# Fitting a nanobody to an acidic surface of TsaE

A carboxylate is comfortable in water, and a binder that covers one must replace that water with hydrogen bonds or an opposite charge. A nonpolar side chain needs a close-fitting nonpolar neighbour instead. This site on TsaE, a tRNA threonylcarbamoyladenosine biosynthesis protein from Devosiaceae, posed both problems, because aspartate-rich loops lay beside helices carrying a phenylalanine and an isoleucine. All structures and binding outcomes here were computed, not measured.

Target sequence: MLTAFAPDDAATAAIGTALAAVLRPGDVVALDGGLGAGKTALARAIIRARLGAPDLEVPSPTFAIVQPYPGILHADLYRLADESEIFELGLFDDDDVILLVEWPQRAPILFDRDGLKLTLDMGEDGAGRVLSVKPMGHRDMAPVATALAPWLRTR

Starting nanobody: DVQLVESGGGLVQPGGSLRLSCAASGRTSSLRAMGWFRQAPGKEREFIGAINTDTGNAYYALSEKGRFTISRDNSKNTLYLQMNSLRPEDTAVYYCAADRRFNVGKPSHYKYWGQGTLVTVSS

Residues are numbered sequentially along each chain, without an antibody numbering scheme.

All three binding loops (CDRs) of the starting nanobody met the target. In CDR1, Arg32 paired with target Asp114, and in CDR2, Asn52 and Tyr59 hydrogen-bonded to target Asp112. CDR3 lay across target Phe87 and Ile109 and reached target Asp93 and Asp95. The framework added contacts around target Asp82, Ser84 and Phe87. This design was the current lead when the trials began.

## Trial 1: N103D

The CDR3 change N103D gave a predicted loss and was dropped. Binder Asn103 had hydrogen-bonded to target Asp95 and Arg113, whereas the variant could not be placed reliably on the target. Aspartate has nearly the shape of asparagine, but it lacks the amide's hydrogen-bond donor, and its charge probably repelled Asp95.

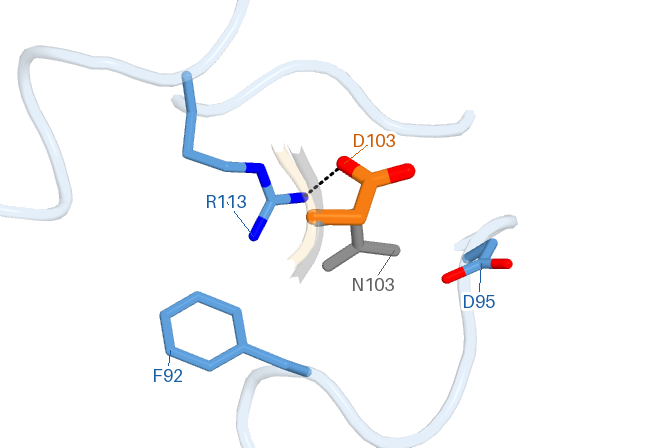
N103D beside target Phe92, Asp95 and Arg113, with the old side chain in gray, the new one in orange and target residues in blue. Only one of the repeated predictions is pictured each time, with dashes for its possible hydrogen bonds; the text goes by what most predictions agree on, which may be fewer bonds.

## Trial 2: A33V and D54E

Computed binding went up with A33V in CDR1 and D54E in CDR2, and this variant became the current lead. Binder Asp54 had only grazed target His138, but glutamate, one methylene longer, hydrogen-bonded to it. Neither alanine nor valine at binder position 33 kept a contact with the target. Elsewhere, binder Arg101 gained a salt bridge to target Asp95, binder Arg32 gained a hydrogen bond to the backbone of target Asp112, and binder Tyr59 lost touch with target Pro108. Glutamate's reach is a plausible explanation, although the two changes were not separated.

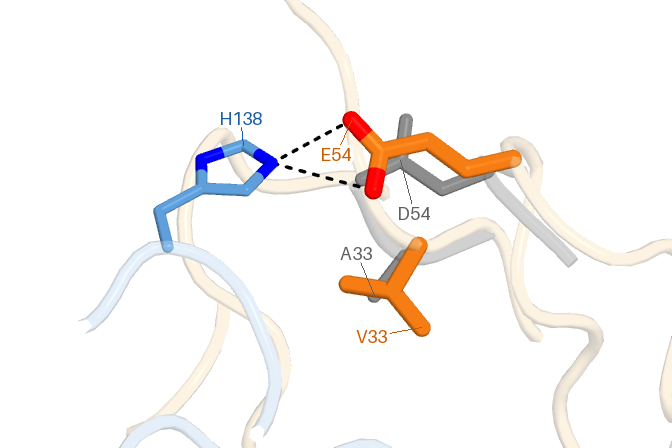
D54E and A33V, shown with target His138.

## Trial 3: E54L

Predicted affinity was far lower with E54L, so Glu54 stayed. Leucine cannot make the hydrogen bond that glutamate had formed with target His138, and no dependable complex emerged. The position seemed to suit a polar, acidic group better than a hydrocarbon.

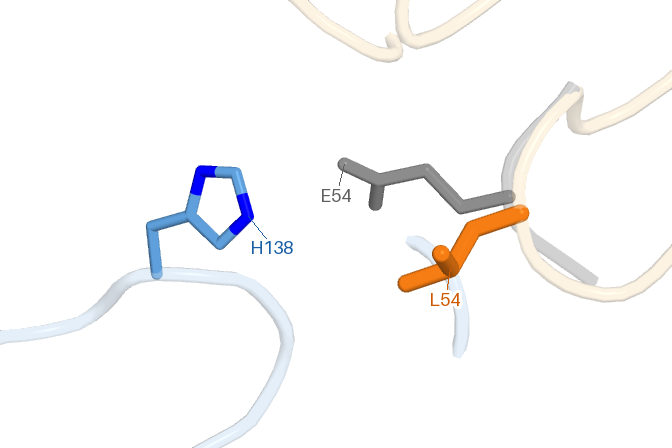
E54L next to target His138.

## Trial 4: F102Y

F102Y, in CDR3, was predicted to impair binding severely and was not kept. Like phenylalanine, tyrosine rested against target Ile109, Asp112 and Arg113. However, the backbone hydrogen bond to Arg113 disappeared, as did the bond from binder Arg32 to the Asp112 backbone. The added hydroxyl may have lacked room, shifting the loop enough to spoil hydrogen bonds, which depend closely on geometry.

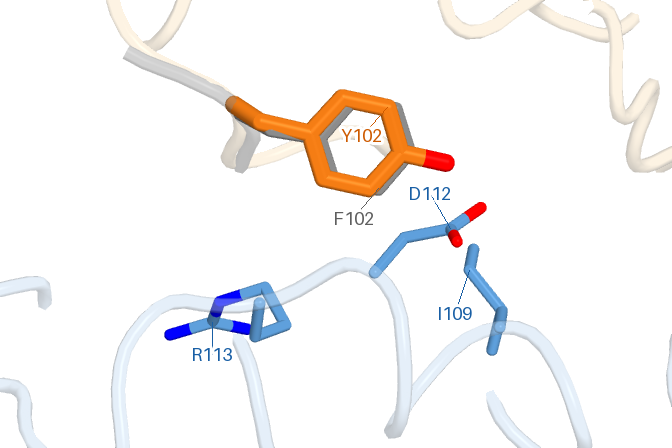
F102Y among target Ile109, Asp112 and Arg113.

## Trial 5: N52K and F102K

Together, N52K and F102K produced a large predicted loss, and the current lead stood. Binder Asn52 had hydrogen-bonded to target Asp112, and binder Phe102 had covered target Ile109. With the lysines, the binding geometry became uncertain. Positive charge might seem a natural match for an acidic site, but a flexible lysine reproduces neither a short amide nor a flat ring. Either change could have been responsible.

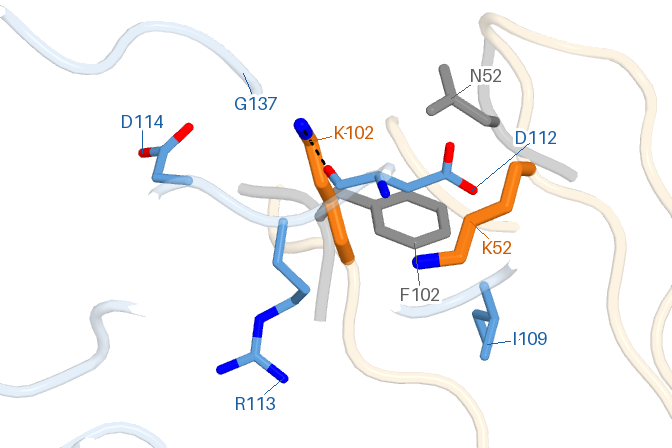
F102K and N52K near target Ile109, Asp112, Arg113 and Asp114.

## Trial 6: R32Y

With R32Y in CDR1, computed binding went down, and arginine was retained. Tyrosine preserved the hydrogen bond to the backbone of target Asp112 and lay against target Gly137 and His138. It could not replace the salt bridge to target Asp114, and the bridge between binder Arg101 and target Asp95 also vanished. The ring's extra contact apparently did not repay the lost charge pairing.

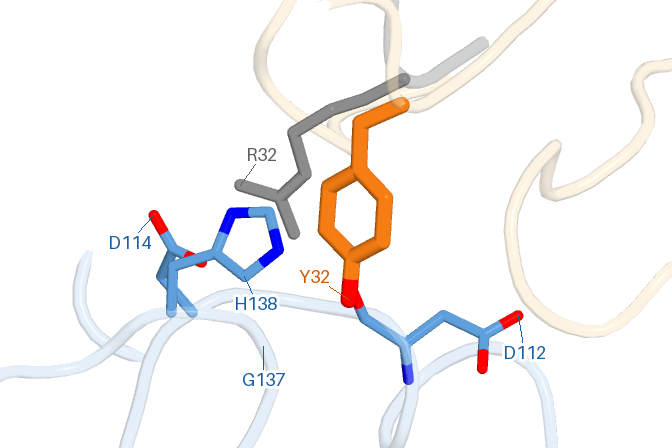
R32Y with target Asp112, Asp114, Gly137 and His138.

## Trial 7: Y59R and R101P

Combining Y59R with R101P sent predicted affinity far lower, and both were discarded. Binder Tyr59 had touched target Ile109 and hydrogen-bonded to target Asp112, while binder Arg101 had paired with target Asp95. The variant's placement was too uncertain to show new contacts. Removing a ring, removing a salt bridge and constraining the CDR3 backbone could each have contributed.

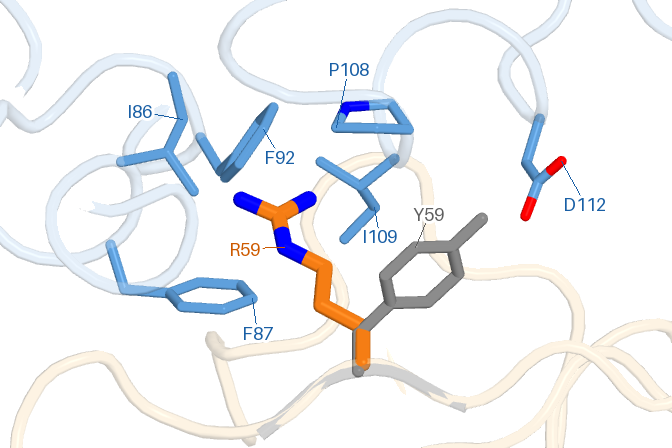
Y59R, with the variant laid onto the earlier design's pose, near target Phe87, Pro108, Ile109 and Asp112.

## Trial 8: V104P

V104P, in CDR3, was predicted to improve binding and joined A33V and D54E in the current lead. Proline sat against target Phe87 and Ile109, just as valine had. New contacts appeared between binder Tyr59 and target Phe87, and between binder Lys65 and target Asp82. Binder His109 gained a hydrogen bond to the backbone of target Asp93, while binder Arg32 lost its bond to that of target Asp112. Proline's ring restricts backbone rotation, so it may have steadied a useful loop shape while keeping the hydrophobic patch covered.

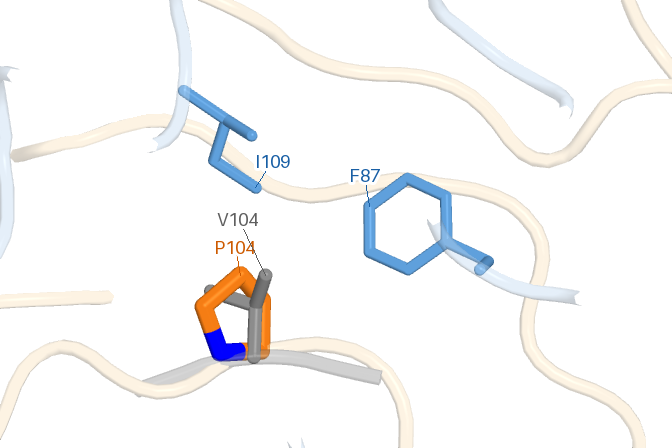
V104P beside target Phe87 and Ile109.

## Trial 9: R32S

A predicted loss followed R32S, which was set aside. Binder Arg32 had reached target Asp114 and His138, but the short serine made no lasting contact. Binder His109 also lost its hold on target Asp93. Both a large and a small neutral replacement had now fallen short, suggesting that arginine's charge mattered at position 32.

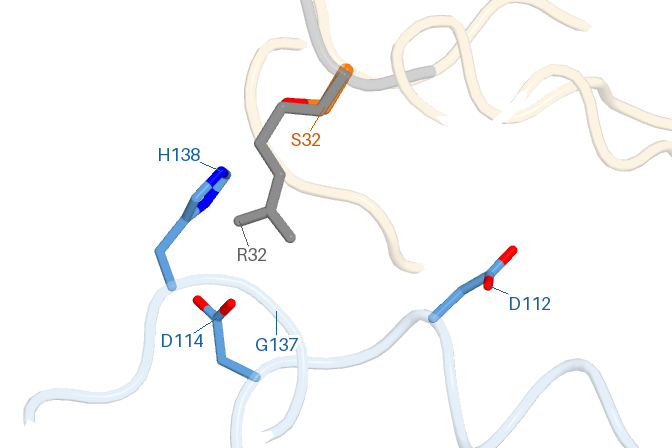
R32S with target Asp112, Asp114, Gly137 and His138.

## Trial 10: N103R and K106R

The CDR3 pair N103R and K106R lowered predicted affinity, and neither was carried forward. Binder Arg106 kept lysine's salt bridge to target Asp93. Binder Arg103 formed a bridge to target Asp95 but gave up asparagine's hydrogen bonds to target Arg113 and the backbone of target Phe92. Contacts from binder Arg32 to target His138 and from binder Tyr60 to target Ser84 also disappeared. A compact amide serving several partners may have fitted better than a long cation, though K106R could have shared in the loss.

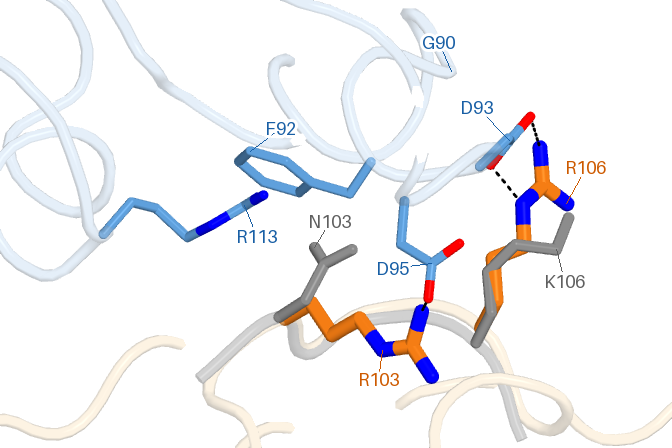
N103R and K106R near target Phe92, Asp93, Asp95 and Arg113.

## Trial 11: R100T

R100T left computed binding essentially unchanged, and the current lead kept Arg100. Neither residue engaged the target consistently, which illustrates that a CDR3 position need not belong to the interface.

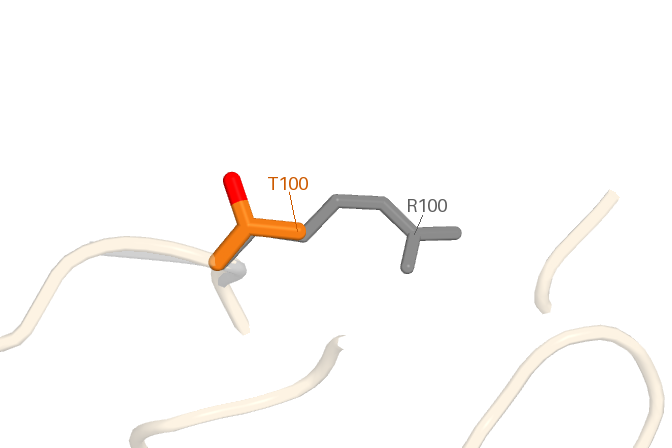
R100T, with no target residue near enough to be drawn.

## Trial 12: Y59M and F102N

Computed binding went down sharply with Y59M and F102N, so both were rejected. Binder Met59 touched target Ile86, Phe87 and Ile109 but lacked tyrosine's hydrogen bond to target Asp112. Binder Asn102 bonded to the Asp112 backbone and kept the backbone bond to target Arg113, yet neither it nor binder Pro104 now reached Ile109. New contacts from binder Thr55 and Asn57 to Asp112 did not compensate. Poorer cover of the hydrophobic patch was a likely cause, with each change's share unknown.

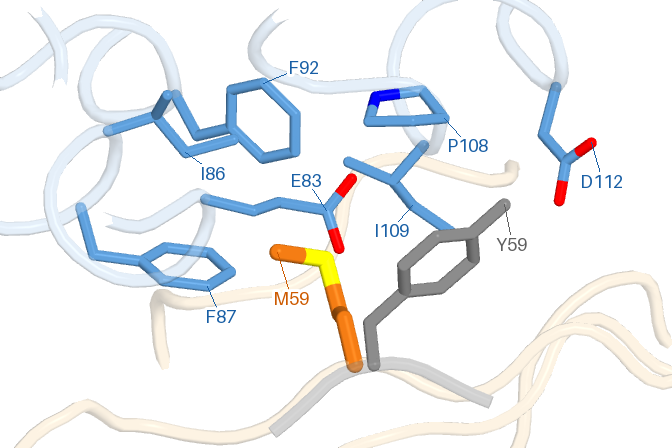
Y59M among target Ile86, Phe87, Pro108, Ile109 and Asp112.

## Trial 13: K111A

Predicted affinity stayed about level after K111A in CDR3, and the change was not adopted. Neither lysine nor alanine had a stable partner on the target. As at binder position 100, an unpaired positive charge appeared to contribute little.

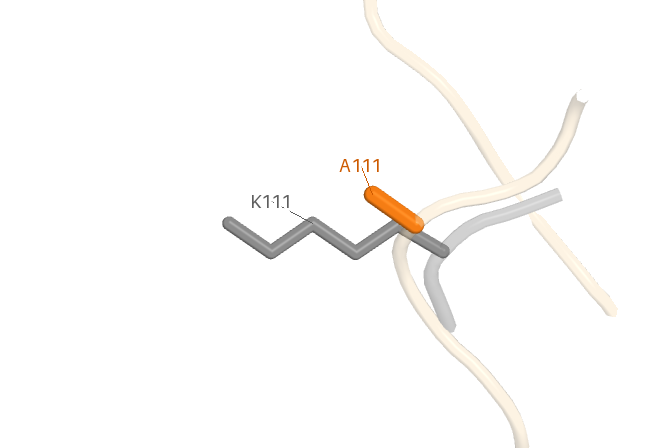
K111A, with no target residue within drawing distance.

## Trial 14: R101H and F102K

R101H with F102K brought a large predicted loss, leaving the current lead in place. Binder Arg101 had paired with target Asp95, and binder Phe102 had nestled against target Ile109 and Asp112. The variant had no trustworthy docked arrangement. Histidine is shorter than arginine and mostly neutral, while lysine would bring charge to a partly nonpolar contact, so either could have been costly.

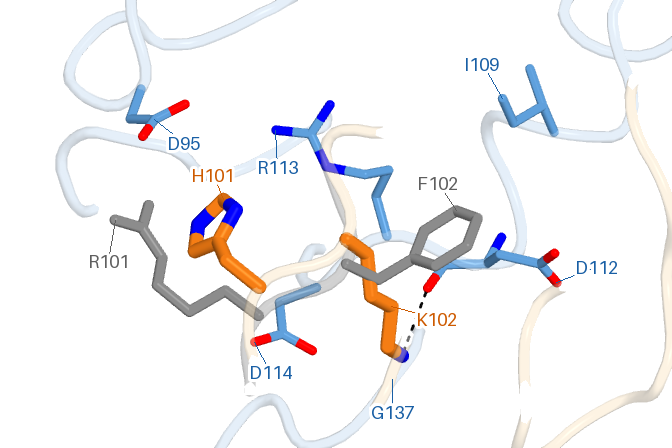
F102K and R101H with target Asp95, Ile109, Asp112 and Arg113.

## Trial 15: Y59K and K106Y

Y59K and K106Y were predicted to impair binding greatly and were not kept. Binder Tyr59 had spanned target Phe87, Pro108, Ile109 and Asp112, and binder Lys106 had formed a salt bridge with target Asp93. The new contacts could not be modelled with confidence. The exchange preserved overall composition but presumably mismatched ring and charge to their surroundings, though neither change was tested alone.

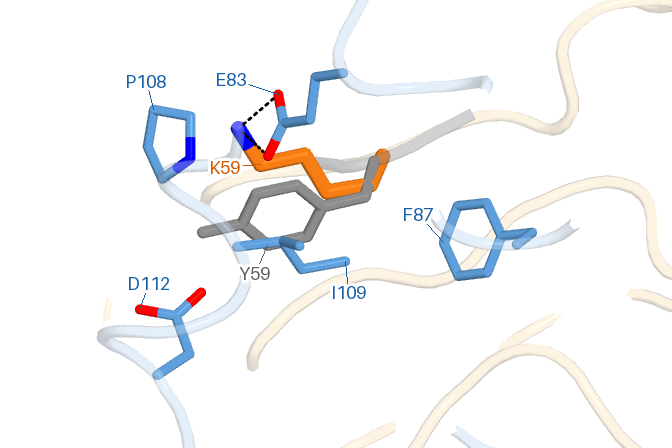
Y59K near target Phe87, Pro108, Ile109 and Asp112.

## The resulting design

The best design came from trial 8 and carried A33V, D54E and V104P. Its predicted affinity was far higher than that of the starting nanobody, and its interface was modelled with confidence.

Final sequence: DVQLVESGGGLVQPGGSLRLSCAASGRTSSLRVMGWFRQAPGKEREFIGAINTETGNAYYALSEKGRFTISRDNSKNTLYLQMNSLRPEDTAVYYCAADRRFNPGKPSHYKYWGQGTLVTVSS

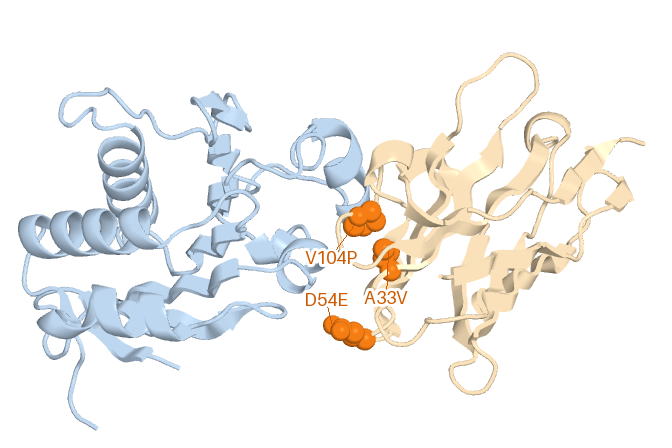
The whole final complex, with the target in pale blue, the binder in pale orange and the side chains that differ from the start as orange spheres.

## What this target wants from a binder

The predictions favored a closely fitted cover over target Phe87 and Ile109, supplied by binder Tyr59, Phe102 and Pro104, with framework Phe47 alongside. The aromatic residues were not interchangeable: the hydroxyl suited position 59, which bonded to target Asp112, but adding one at 102 caused a large predicted loss.

Around that patch, they favored positive charges with specific partners. Binder Arg32, Lys65, Arg101 and Lys106 met target Asp114, Asp82, Asp95 and Asp93, respectively, although only Arg32 was tested alone. Compact amides at binder positions 52 and 103 supplied hydrogen bonds, and Glu54, introduced together with Val33, reached target His138. Binder positions 100 and 111 tolerated smaller, neutral residues.

The predictions argued against neutral replacements at binder position 32, leucine at 54 and aspartate at 103. Every variant that put lysine or arginine in place of the ring at 59 or 102 also showed a large predicted loss, always alongside a second change. Even on this acidic surface, positive charge appeared useful only where it met a carboxylate without displacing a fitted ring or a hydrogen-bond network.